# Designing a nanobody against a DUF433 protein

The target is a DUF433 domain-containing protein from Verrucomicrobiae.

Target sequence: MPAQTMPHIWRDASGEAWIDETPYKVVHLAAEHLAHGWSAETLHENHPDLTLAQIYAALAWFYDHAEEIESQIQTQQQKADELLKKMGSHAVQQRLSRLKAGQVS

Starting nanobody, numbered sequentially along the chain: QVQLAETGGGLVQPGGARTLSCAASESILSIAYVGWYRQAPGKPRELVAEIKLRGSTVYGDSLKGRFTISRDNAANTVNLQMNNLAPEDTALYYCNAVAPEGLYVEYYWGQGTQVTVSS

Modelled complex:
Amino acid sequence: MPAQTMPHIWRDASGEAWIDETPYKVVHLAAEHLAHGWSAETLHENHPDLTLAQIYAALAWFYDHAEEIESQIQTQQQKADELLKKMGSHAVQQRLSRLKAGQVS
Amino acid sequence: QVQLAETGGGLVQPGGARTLSCAASESILSIAYVGWYRQAPGKPRELVAEIKLRGSTVYGDSLKGRFTISRDNAANTVNLQMNNLAPEDTALYYCNAVAPEGLYVEYYWGQGTQVTVSS
């Protein structure tokens, strides 16, 4: 039974890949890596509660399962984009106009 | 919008017991990394206990096995059982939950519940 494990990475019942018992999933680090071009060292600077070993394991997992992880990222990004469109340009534009004017609401 | 609420605080006699409860307004505690912390006046905040995503627990060094953290997924609570309380346990106790939200990890804190141990 314990034949083949990935160091630091495990899948839950839904197939999501987690980093040890931390609150981080592989998808969280992969999204930052892809969006910002962050290296493992830069990821570590931004997540000092993770070890470099955990971060490298997450990146290795990502590159071994890139289609799956990138699809998850695209789905979440599409959900966020669609939500912004459905909230209406009125509400979004009012908030953006106030931020551009230096006000916070 | 997730909100955490601590209950169970109050005045207790030395040697007494208390159970603190951390409840969430949504069912997130079964997928959350949850901790209890305490802060006495003029002292830094310290970890009391944490229960990790897969159920393992960690306790603060000075607690001498007197405290037990547990998760009740049916009630959506994380509880801290405190036994043999002493005046040095007097503090504001608050819970923290760390859980995934989409592509991010979110941090939630309660407002805290005061435990006061008197003679």
């Amino acid at each position: 039974m314990p034949a083949q494990t990935m160091p630091h990475i495990w899948r839950d019942a839904s197939g999501e890949a987690w980093i040890d018992e931390t609150p981080y999933k592989v998808v969280h680090l992969a999204a930052e890596h892809l969006a910002h071009g962050w290296s493992a060292e830069t990821l570590h600077e931004n997540h000092p509660d993770l070890t470099l070993a955990q971060i490298y394991a997450a990146l290795a997992w990502f590159y071994d399962h890139a289609e799956e992880i990138e699809s998850q990222i695209q789905t979440q990004q599409q959900k966020a984009d669609e939500l912004l469109k459905k909230m209406g340009s009125h509400a979004v534009q009012q908030r953006l106009s106030r931020l551009k004017a230096g006000q916070v609401s | 919008q997730v909100q955490l609420a601590e209950t169970g605080g109050g005045l207790v006699q030395p040697g007494g017991a208390r159970t603190l409860s951390c409840a969430a307004s949504e069912s997130i505690l079964s997928i959350a990394y949850v901790g209890w912390y305490r802060q006495a006046p003029g002292k830094p905040r310290e970890l009391v206990a944490e229960i990790k995503l897969r159920g393992s627990t960690v306790y603060g060094d000075s607690l001498k096995g007197r405290f037990t953290i547990s998760r009740d997924n049916a009630a959506n609570t994380v509880n801290l059982q405190m036994n043999n309380l002493a005046p040095e346990d007097t503090a504001l106790y608050y819970c923290n939950a760390v859980a995934p939200e989409g592509l991010y990890v979110e941090y939630y804190w309660g407002q805290g519940t005061q435990v006061t141990v008197s003679s």

All structures and binding changes here are computed, not measured.

## Step 1

Q: Do P100R and G102L, in the binder's CDR3, damage binding?

A: They do; predicted binding suffers. Replacing rigid proline and flexible glycine could reshape the loop, but neither the start nor this variant docks reliably, so contacts offer no explanation.

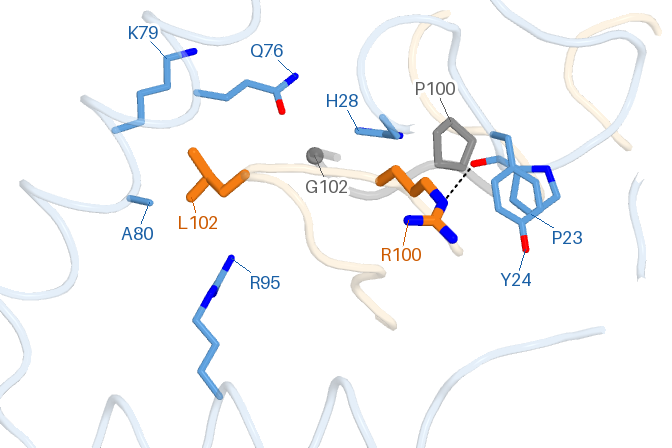
P100R and G102L near target Pro23, Tyr24 and His28, with old side chains gray, new ones orange and target residues blue. The close-ups each come from a single predicted structure, whose polar contacts are dashed; some don't hold up in repeat predictions, and the text doesn't count them.

## Step 2

Q: Would Y33G in CDR1, L53F in CDR2 and L103S in CDR3 disrupt binding?

A: Yes, modelled binding weakens. Two large side chains shrink while another grows. Without a dependable pose, the cause stays unclear.

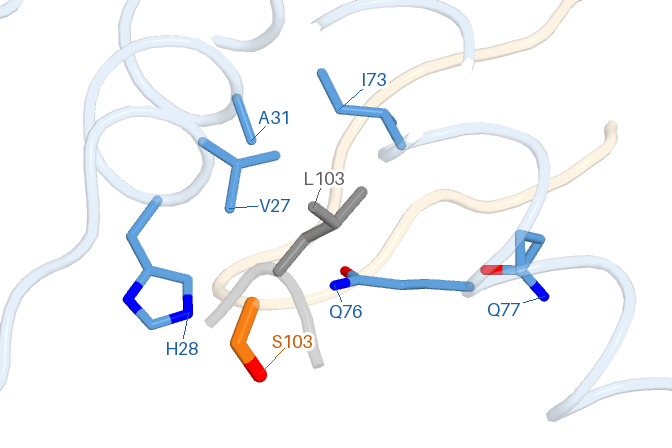
L103S with target Val27, Ala31 and Gln76.

## Step 3

Q: Would dropping the CDR3 trio V98T, P100R and V105G mean missing a better binder?

A: No, predicted binding declines. The loop loses nonpolar side chains, which may matter, but its placement remains uncertain.

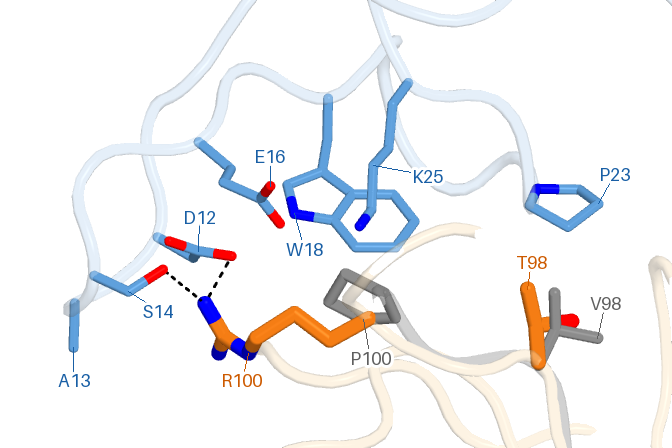
P100R and V98T near target Trp18, Pro23 and Lys25, with the old binder overlaid on the new pose.

## Step 4

Q: Is binding lower or higher after L53G and V98F?

A: Lower, by prediction. CDR2 loses a leucine side chain and CDR3 gains a ring, with no trustworthy complex to show which matters.

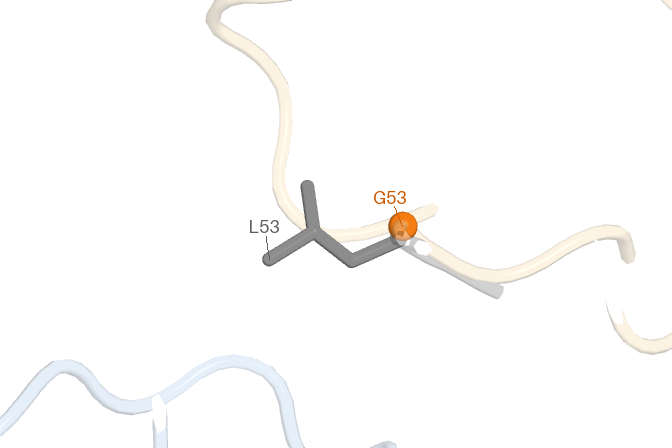
L53G, with the old binder overlaid on the new pose and no target residue close enough to draw.

## Step 5

Q: Do P100W, L103H and Y107V, all in CDR3, strengthen binding?

A: No, computed binding gets weaker, again without a settled pose to explain why. The starting sequence remains the working design.

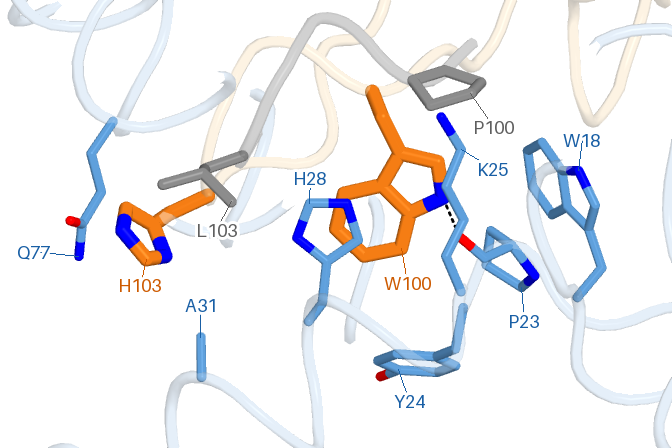
P100W and L103H near target Trp18, Pro23 and His28, with the old binder overlaid on the new pose.

## Step 6

Q: Might S56H in CDR2 and Y104I in CDR3 make this a weaker binder?

A: Not weaker; it is predicted to be stronger, and both mutations enter the working design. A credible pose emerges, with binder His56 against target Glu21 and binder Ile104 against target Leu99. Histidine offers a polar partner for the acid, and isoleucine a nonpolar one for the leucine. Either or both could account for the gain.

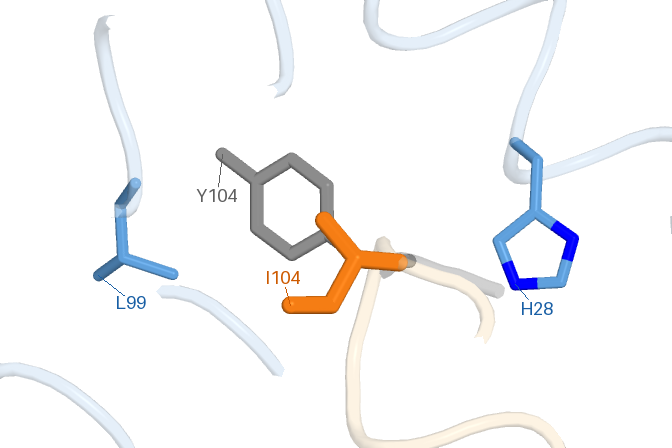
Y104I with target His28 and Leu99.

## Step 7

Q: Do L53V in CDR2 and E106G in CDR3 harm binding?

A: They do; expected binding falls, and the pair is set aside. Binder Leu53 rests on target Trp10 and Trp18, while binder Glu106 has no lasting partner. The variant cannot be placed reliably, so whether the shorter valine still reaches those rings is unknown.

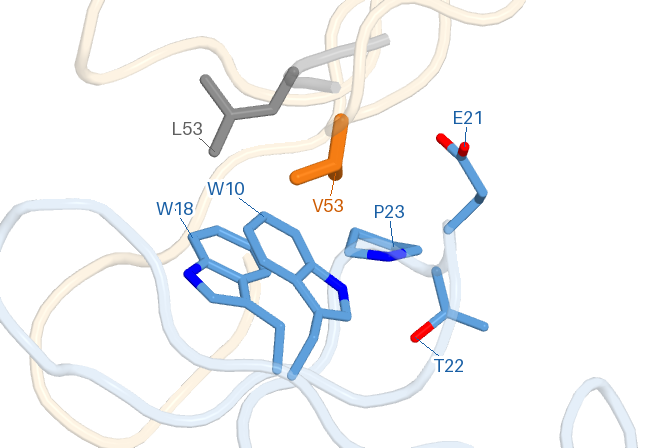
L53V with target Trp10, Trp18 and Glu21.

## Step 8

Q: Would Y33F, in CDR1, disrupt binding?

A: No, predicted binding looks undisturbed, and the working design keeps Tyr33. This tyrosine lies against target Glu21, Thr22 and Pro23 and hydrogen-bonds to the Glu21 backbone. Phenylalanine preserves the packing without the bond, suggesting that the ring matters more than its hydroxyl.

Elsewhere, binder Leu103 reaches target Ile73, binder Ala32 leaves target Trp18 and Pro23, and binder Arg54 loses its salt bridge to target Glu21.

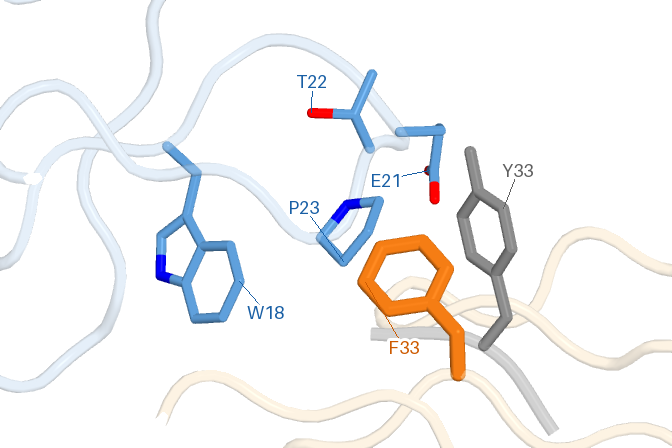
Y33F with target Glu21, Thr22 and Pro23.

## Step 9

Q: Would skipping the combination Y33R, H56R and V105I mean overlooking an improvement?

A: No, modelled binding declines, so it is left out. In the working design, Tyr33 and His56 meet target Glu21, and CDR3's Val105 covers target Pro23 and Tyr24. Arginines might seem suited to a nearby glutamate, yet the variant has no clear pose. Lost ring packing or crowding could outweigh the attraction.

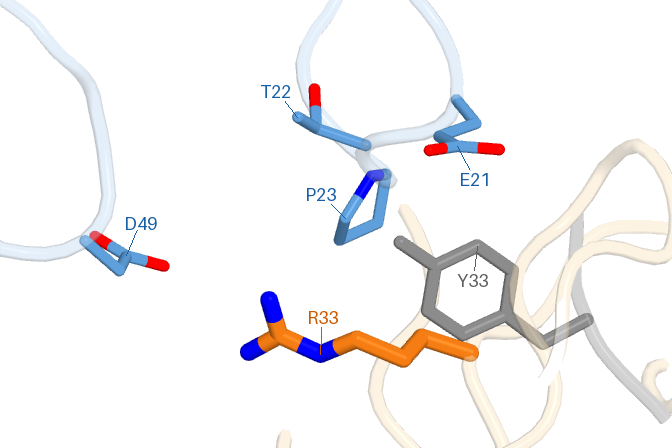
Y33R with target Glu21, Pro23 and Asp49.

## Step 10

Q: Is binding lower or higher after H56S, in CDR2?

A: Lower, the prediction says, so binder His56 stays. Restoring serine removes the ring that touches target Glu21 and leaves the docking uncertain. This isolates part of step 6: histidine contributes, and binder Ile104 alone does not sustain the full gain.

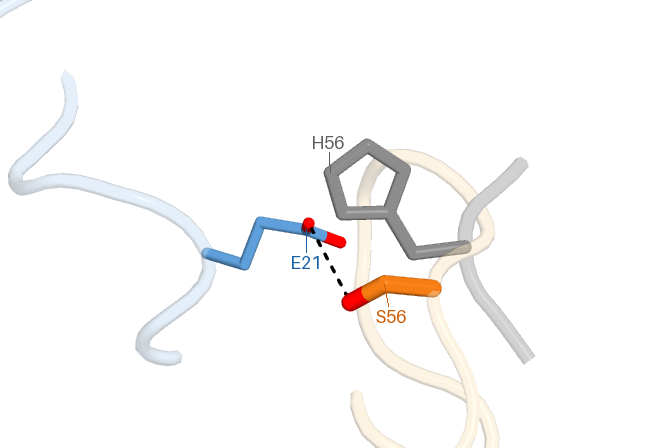
H56S with target Glu21.

## Step 11

Q: Do Y33F and L103V strengthen binding?

A: No, predicted binding gets far weaker, and neither is kept. Binder Leu103, in CDR3, nestles against Val27, Ala31 and Gln76 on the target's helices, whereas the variant has no reliable placement. Since Y33F alone changes little, suspicion falls on valine being too short for this patch, though the mutations may interact.

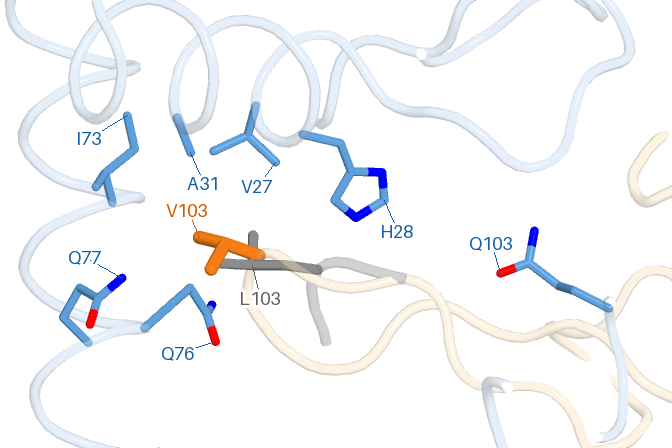
L103V with target Val27, Ala31 and Gln76.

## Step 12

Q: Might L103F alone make this a weaker binder?

A: Yes, a far weaker one by prediction, so binder Leu103 stays. Its fit against target Val27, Ala31 and Gln76 gives way to an uncertain pose. Phenylalanine is also hydrophobic, but larger and flat, so this patch probably selects for shape as well as greasiness.

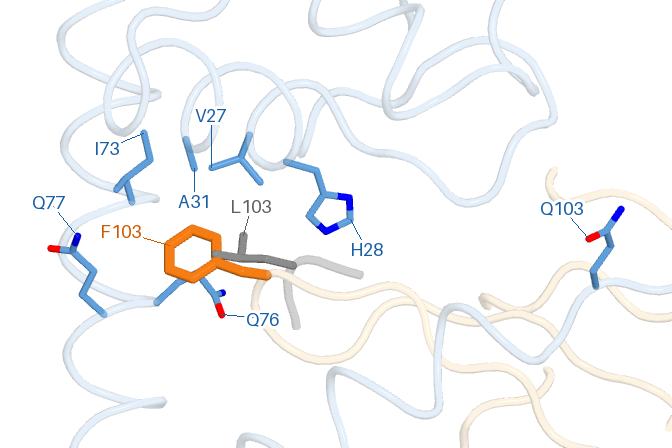
L103F with target Val27, Ala31, Ile73 and Gln76.

## Step 13

Q: Do Y33N in CDR1 and R54L in CDR2 damage binding?

A: They do; computed binding suffers, and the working design stands. Binder Arg54 leans on target Trp10 and forms a salt bridge with target Glu21. Leucine lacks its charge and reach, while asparagine lacks the ring of binder Tyr33. Either loss could explain why the variant finds no convincing pose.

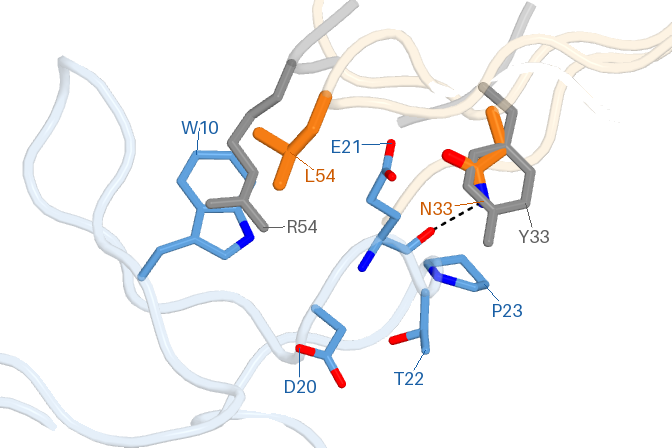
R54L and Y33N with target Trp10, Glu21 and Pro23.

## Step 14

Q: Would L29D in CDR1, L53V in CDR2 and I104S in CDR3 disrupt binding?

A: No, they greatly enhance predicted binding, and all three join the working design. Binder Val53 keeps leucine's contacts with target Trp10 and Trp18 and adds target Glu21. Binder Asp29 grazes target Trp18, where leucine had no consistent contact. Binder Ser104 gives up isoleucine's packing on target Leu99 and only brushes target His28.

Binder Arg54 trades its salt bridge for a backbone hydrogen bond to target Glu21. Binder Tyr33 loses contact with target Thr22, and binder Pro100 with target His28. The smaller valine may let CDR2 settle closer, while polar residues may suit the interface's edges. No mutation earns sole credit, and L53V's presence in step 7's weaker pair suggests that context matters.

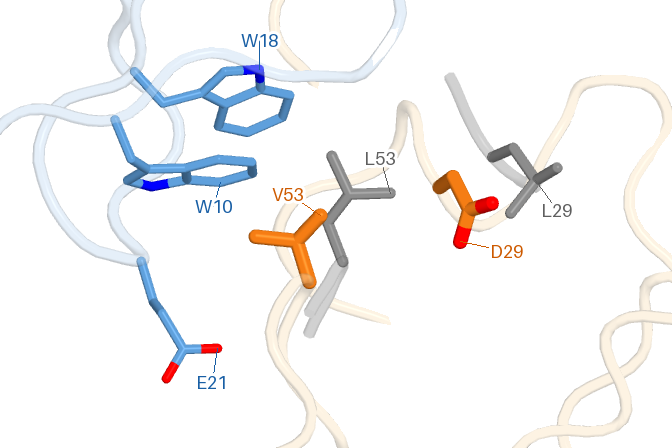
L53V and L29D with target Trp10, Trp18 and Glu21.

## Step 15

Q: Would passing over E106G, in CDR3, mean missing a better binder?

A: Yes, it is predicted to bind better and is carried forward. Neither glutamate nor glycine here holds a steady contact, but binder Pro100 now meets target Pro23. The benefit is probably indirect, through added flexibility or removed charge. Both mutations from step 7 now sit in the working design, and the contacts do not explain their earlier result.

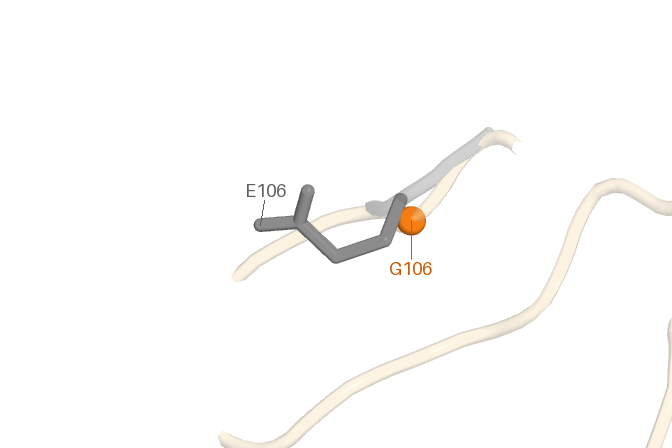
E106G, with no target residue close enough to draw.

## Step 16

Q: Is binding lower or higher after V53I and R54W, in CDR2?

A: Much lower, by prediction, so neither is adopted. Binder Val53 and Arg54 together fit against target Trp10, Trp18 and Glu21, while the variant's pose is unresolved. Extra bulk may crowd this surface, and tryptophan removes a positive charge beside the glutamate. Their separate effects are unknown.

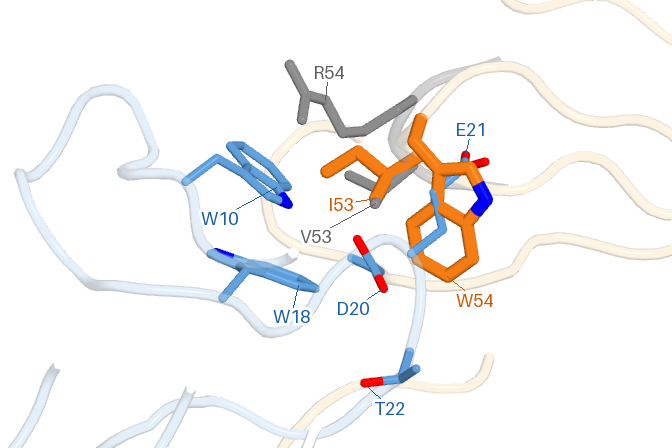
R54W and V53I near target Trp10, Trp18 and Glu21, with the variant overlaid on the earlier design's pose.

## What this target wants

The best design carries L29D, L53V, S56H, Y104S and E106G. It has a confidently modelled interface and is predicted to bind far better than the start.

Final sequence: QVQLAETGGGLVQPGGARTLSCAASESIDSIAYVGWYRQAPGKPRELVAEIKVRGHTVYGDSLKGRFTISRDNAANTVNLQMNNLAPEDTALYYCNAVAPEGLSVGYYWGQGTQVTVSS

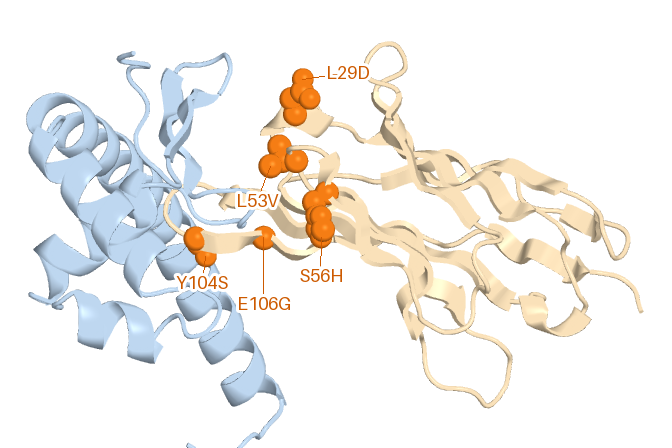
The final complex, with the target pale blue, the binder pale orange and side chains that differ from the start as orange spheres.

In CDR2, the predictions favor compact, nonpolar Val53 against the target's strand residues Trp10 and Trp18, at least alongside binder Asp29 and Ser104. Binder Lys52 and Arg54 lay long, basic side chains against target Glu21, and binder Arg54 and Gly55 make backbone hydrogen bonds to it. Binder His56 outperforms serine where tested, although it shows no steady contact in the final complex.

Target Pro23, in a loop, gathers mostly nonpolar partners: binder Ala32, Tyr33, Val98, Pro100 and Val105. A ring appears useful at binder position 33, with its hydroxyl optional. Against the target's helices, the predictions favor leucine at binder position 103, with glycine at 106 apparently helping indirectly.

They argue against phenylalanine, and probably valine, at binder position 103, and against enlarging 53 and 54 together. Removing the ring at 33 or the proline at 100 also looks unfavorable, though that evidence comes only from combined mutations.